Interviewer: How can a nanobody grip a surface where greasy helix and strand side chains lie among charged ones? That is the problem at this site on a putative pre-16S rRNA nuclease from Alphaproteobacteria.

The target sequence is: MHIRNINEINNLIGRGQRVLGLDLGTKTIGLALSDVERIVATPYKSLSRKKFSLNAKELKVITKSENVGALIIGLPMNMDGSFGPAAQSIKDYSKKLAHEDFALISLWDERLSTVAVEKIMIQADLSRKRRSQIVDKLAATFILQGALDLMSTNNI

The starting nanobody is: QVQLQESGGGLVQAGGSLRLSCAASGSILRFYPVGWYRQAPGKEREFVATINILGGTYYADSVKGRFTISRDNAKNTVYLQMNSLKPEDTAVYYCAVKLPGGSISSLDYLYWGQGTQVTVSS

Predicted starting complex, target first:
Amino acid sequence: MHIRNINEINNLIGRGQRVLGLDLGTKTIGLALSDVERIVATPYKSLSRKKFSLNAKELKVITKSENVGALIIGLPMNMDGSFGPAAQSIKDYSKKLAHEDFALISLWDERLSTVAVEKIMIQADLSRKRRSQIVDKLAATFILQGALDLMSTNNI
Amino acid sequence: QVQLQESGGGLVQAGGSLRLSCAASGSILRFYPVGWYRQAPGKEREFVATINILGGTYYADSVKGRFTISRDNAKNTVYLQMNSLKPEDTAVYYCAVKLPGGSISSLDYLYWGQGTQVTVSS
Repeated sequence: MHIRNINEINNLIGRGQRVLGLDLGTKTIGLALSDVERIVATPYKSLSRKKFSLNAKELKVITKSENVGALIIGLPMNMDGSFGPAAQSIKDYSKKLAHEDFALISLWDERLSTVAVEKIMIQADLSRKRRSQIVDKLAATFILQGALDLMSTNNI
Repeated sequence: QVQLQESGGGLVQAGGSLRLSCAASGSILRFYPVGWYRQAPGKEREFVATINILGGTYYADSVKGRFTISRDNAKNTVYLQMNSLKPEDTAVYYCAVKLPGGSISSLDYLYWGQGTQVTVSS
């Protein structure tokens, strides 16, 4: 299984299937979930980062229970377009998820959204402990909403 | 506990305009999708408009081109600008914050406001 272009997702997943957004942090995985029509993203869950096989199993369970056809994973590229270690690690992780073959995988360039700015605003509003779990869920929501908005404008 | 409060309803003649507001404590309206719904006497509550967290909007066909939903993050407020009002627009208007899952047209939203009456006279 290959990483899909974002513009292919709507045509490849079934009507009524949802889309899940992921913010892959070092300690947590933030999740956001779309509505059935793929119009709005909402904060969903925050998973603890574990061994890949355990987190992949958790994601597989979620995709079944929420009828998810695709995962949109945030890619934190440097502003000049280069890949830092975090972005390369996320690409490698995403390829491993694609081989698990339980959902389509697409990457979202975080430079196309306000994710970094919104993380700062969220951190200003919250206590230190709650910040890490909530920030990742809200970041995933901005990632997913950016992808959903692009997918809808490309729909003919 | 978060409370949503609508305001700006009232009586207006057909062809007129009203602006509804939905205010909340905290930052909830910034980070969640927000919708407007309405319920006319003797009818089921129906979807009117929604705004996503990036400002994208979606409208029921019956209000497209006449109504505009917007968000002011600095004021933590969501607005519904209603233009070219018709007697058929008479209803109690509710704002609501959307939970994960469902569809934008379903009624399984987490938090409803109290509602504000809009009456359009002919």

Designer: It must cover the nonpolar patches without stranding polar groups. All structures and outcomes here are model predictions, and experiments might disagree. Numbering runs sequentially along each chain, without an antibody scheme.

Interviewer: The first trial is Y58N in the binder's CDR2, where tyrosine rests against target I39. What happens?

Designer: It ranks far lower, with no reliable pose. Asparagine is probably too short and polar to cover that isoleucine.

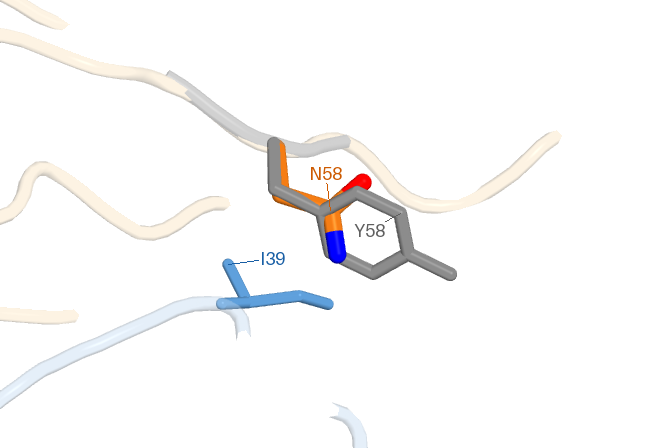
Y58N overlaid on the earlier pose beside I39, with the old side chain gray, the new orange and target residues blue. The close-ups each come from a single predicted structure, whose polar contacts are dashed; the description keeps to bonds found in a majority of the models.

Interviewer: And G101D in CDR3? The glycine only grazes target R18 and L33.

Designer: The swap is predicted to be very harmful, leaving the placement uncertain. Despite the nearby arginine, aspartate may not fit, or the loop may need glycine's flexibility.

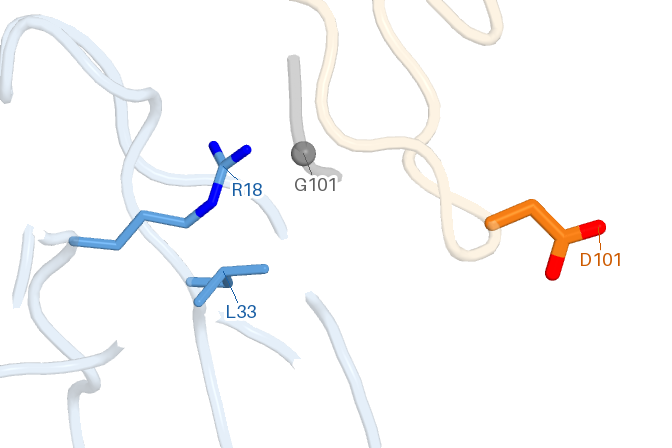
G101D overlaid on the earlier pose, near target R18 and L33.

Interviewer: What about Y58E with G101A, changing those same neighbors of target I39, R18 and L33?

Designer: This is a much poorer predicted binder, again without a dependable pose. Either swap could be responsible.

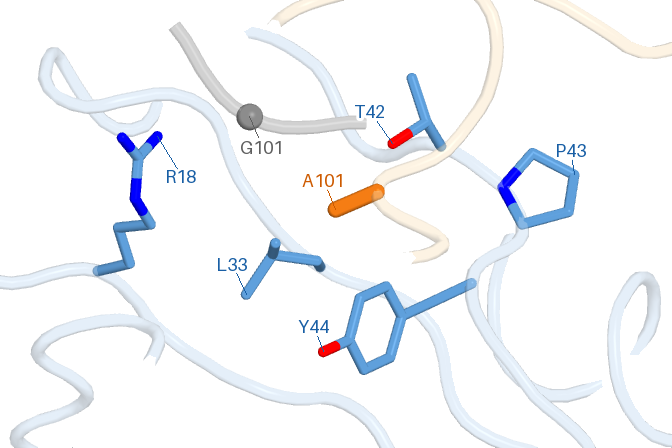
G101A overlaid on the earlier pose, near target R18, L33 and T42.

Interviewer: Binder N52, in CDR2, lies against target Q145 and hydrogen-bonds to D149. How does N52T fare?

Designer: It ranks higher and becomes the template, the design that further swaps build on. Threonine keeps Q145 but drops the D149 bond. In CDR3, G101 and I104 gain backbone hydrogen bonds to target R18 and D35, while G102 loses its bond to V36. A compact, branched residue may seat the loops better.

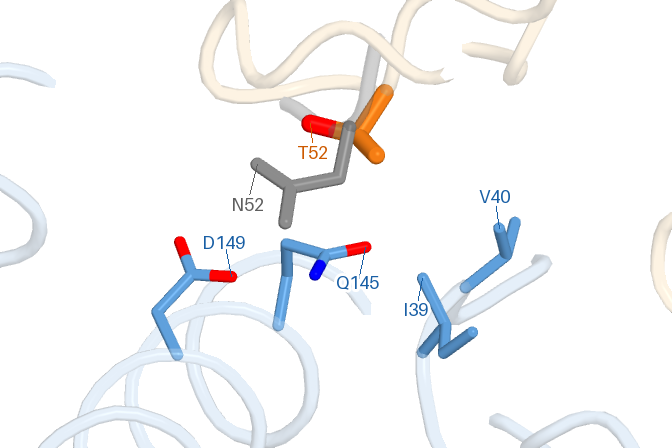
N52T with target V40, Q145 and D149.

Interviewer: Next is P33N in CDR1, where proline sits on target V40 and T42.

Designer: That is predicted to impair binding severely, and no convincing pose emerges. Proline likely supplies both a rigid backbone and a nonpolar face for this strand.

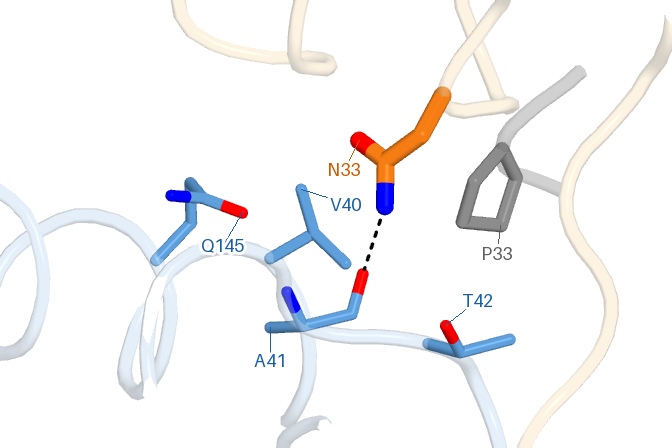
P33N with target V40 and T42.

Interviewer: Does T52V alter things, given the threonine's contact with target Q145?

Designer: It is predicted to be harmless, with no gain, so threonine stays. Valine touches target V40 as well as Q145, and CDR3 contacts reshuffle. Branched shape seems to matter more than the hydroxyl.

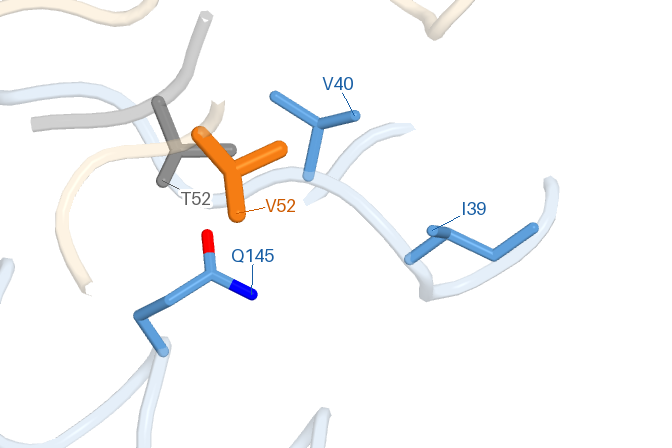
T52V with target V40 and Q145.

Interviewer: In CDR1, F31 leans on target I122 and L138. What does F31W do?

Designer: It ranks about level, and the template stands. Tryptophan keeps those contacts and reaches F142, so this helical patch apparently has room for a larger ring without rewarding it.

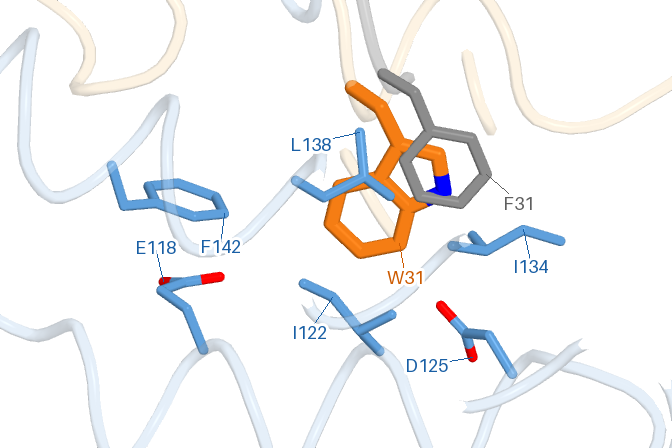
F31W with target I122, L138 and F142.

Interviewer: Take R30I with I104K. In the template, R30 forms a salt bridge with target D125, while I104 covers I39 and V40 and bonds to D35 through its backbone.

Designer: Together they are predicted to be very damaging. The pose shifts, I30 meets target I120, and K104 finds no lasting partner. Losing the salt bridge or putting charge on a greasy patch could each explain it.

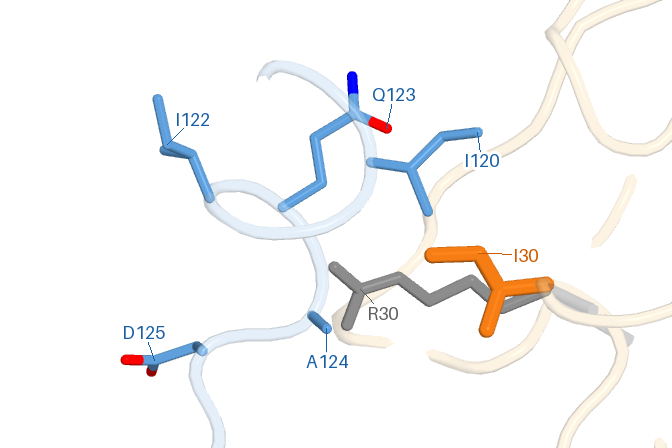
R30I with target I120 and D125.

Interviewer: And F31L with G102D? F31 touches target I122 and L138, and G102 brushes R18, D35 and V36.

Designer: The pair ranks lower. D102 gains a salt bridge to target R18 and a backbone bond to V36, but L31 retains only L138, and binder P100 leaves target Y44. Lost packing may outweigh the new bonds, though neither swap is tested alone.

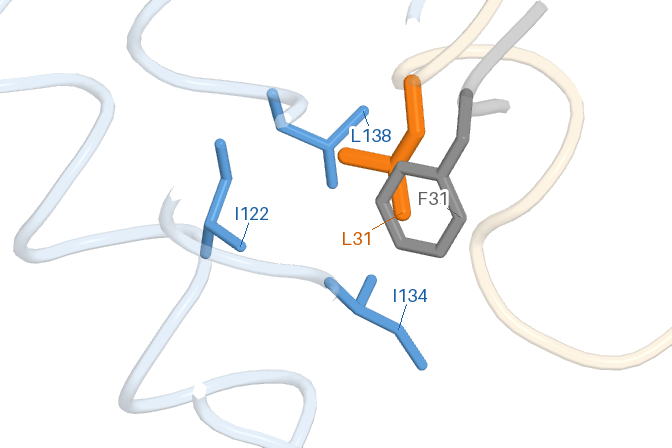
F31L with target I122 and L138.

Interviewer: What of I104V alone, at the residue meeting target D35, I39 and V40?

Designer: It is predicted to improve binding and is carried forward. Valine keeps only I39, while binder S103 settles against target D35 and P100 loses L33. These contacts don't readily explain the gain.

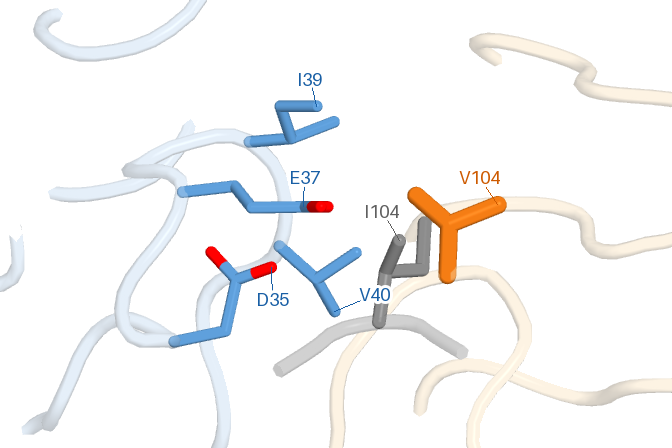
I104V with target D35, I39 and V40.

Interviewer: Now S103G with Y109A, both in CDR3. The serine touches target D35, and the tyrosine has no persistent target contact.

Designer: The result is a better predicted binder, and both swaps enter the template. G103 just skims target D35 and V40, and A109 makes no regular contact either. The loop may settle more easily, but the credit can't be divided.

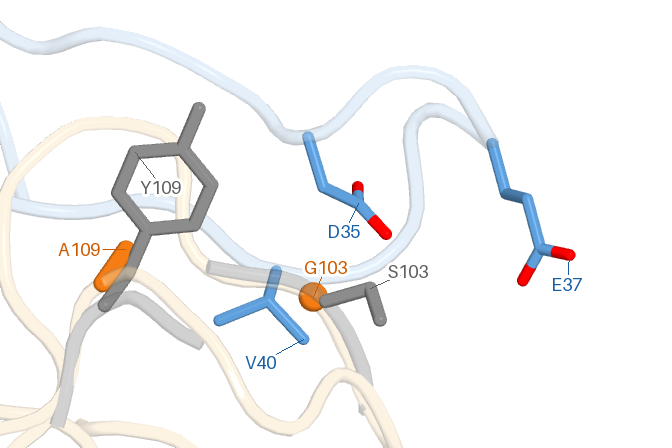
S103G and Y109A, with target D35, E37 and V40.

Interviewer: Binder Y32, in CDR1, lies on target P43. How about Y32F?

Designer: It ranks far lower and yields no trustworthy pose. Only a hydroxyl is removed, suggesting that it matters, although the ring's contact doesn't reveal why.

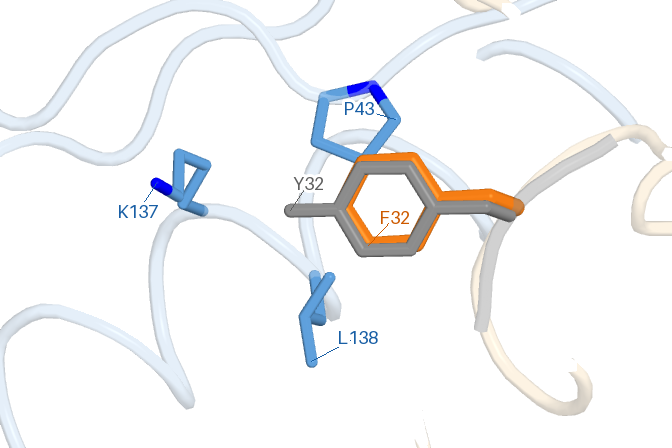
Y32F overlaid on the earlier pose, near target P43, K137 and L138.

Interviewer: And G101W? That glycine's backbone now hydrogen-bonds to target R18 and T42.

Designer: It is predicted to be highly damaging, with no clear docking position. As with aspartate, a side chain probably disrupts the backbone's close approach.

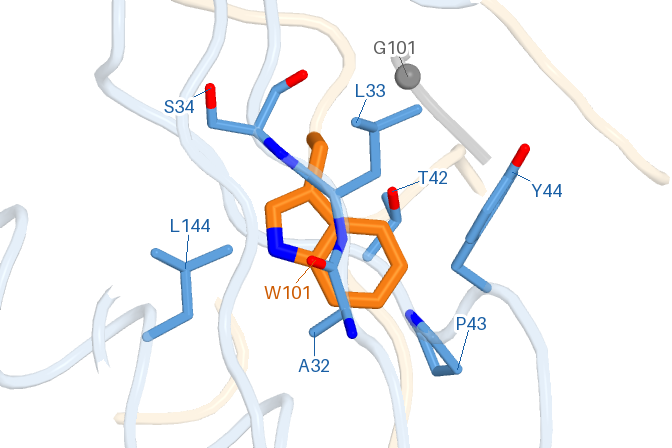
G101W overlaid on the earlier pose, near target L33, T42 and Y44.

Interviewer: Consider F31L with L54W. F31 now contacts target I122, L138 and F142, and L54, in CDR2, meets F142 and Q145.

Designer: The combination is predicted to impair binding greatly. In a different pose, L31 has no stable contact and W54 lies against target D149 and T153. Both positions leave F142, which may be the cost, but neither swap is isolated.

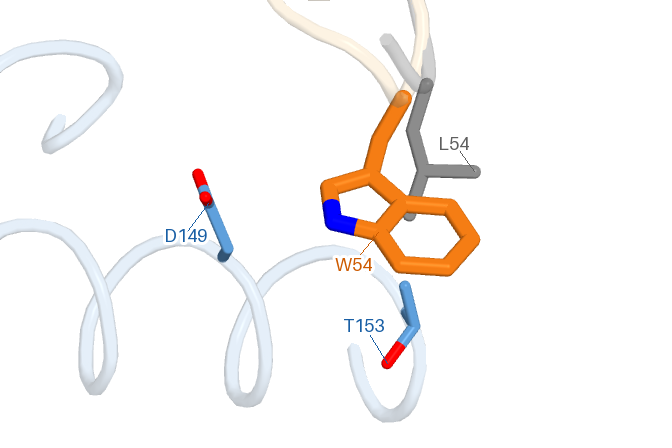
L54W with target D149 and T153, the old binder overlaid on the new pose.

Interviewer: What about F31M alone, on that patch of target I122, L138 and F142?

Designer: It is predicted to be tolerated, ranking about the same, so phenylalanine remains. Methionine touches target I134 and L138, suggesting that a flexible nonpolar chain can replace the ring.

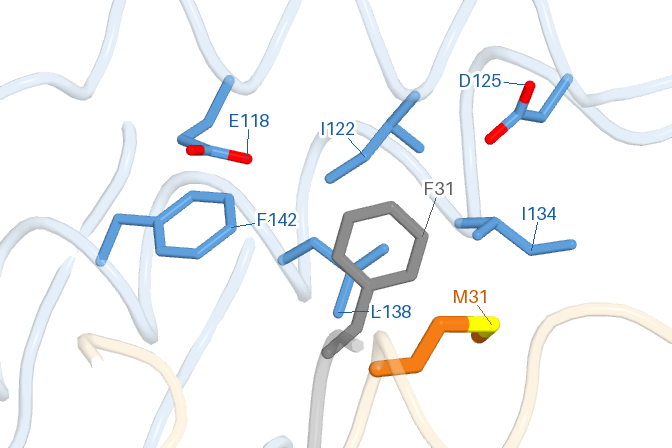
F31M with target I122, I134, L138 and F142.

Interviewer: Which design comes out best?

Designer: The template carrying N52T, S103G, I104V and Y109A. It ranks far higher than the start, with a confidently predicted interface.

Its sequence is: QVQLQESGGGLVQAGGSLRLSCAASGSILRFYPVGWYRQAPGKEREFVATITILGGTYYADSVKGRFTISRDNAKNTVYLQMNSLKPEDTAVYYCAVKLPGGGVSSLDALYWGQGTQVTVSS

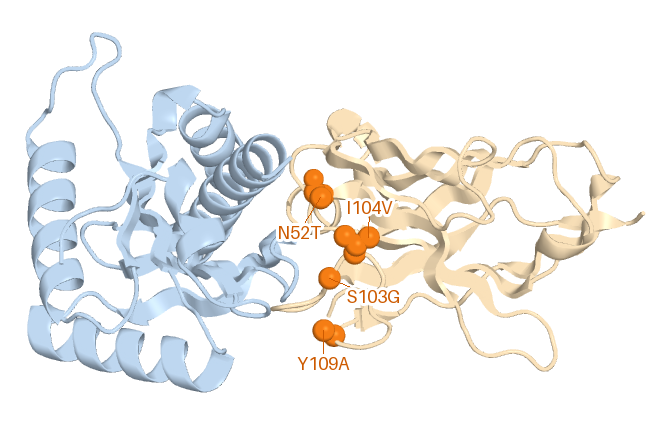
The final complex, with the target pale blue, the binder pale orange and side chains differing from the start as orange spheres.

Interviewer: So what does this target want from a binder?

Designer: The predictions favor nonpolar cover on its helices. Binder position 31 takes phenylalanine, tryptophan or methionine near target L138, while I53 and L54 cover F142 and Q145. Position 52 suits a small branched residue, and R30 pairs with target D125.

Along the strands and loops, they favor binder Y32 on P43, P33 on V40 and T42, P100 on Y44, and Y58 and V104 on I39. Glycine suits 101, where the backbone bonds to target R18 and T42.

They argue against side chains at 101, asparagine at 33 or 58, and removing Y32's hydroxyl. Leucine at 31 and lysine at 104 are suspect, though seen only in paired swaps.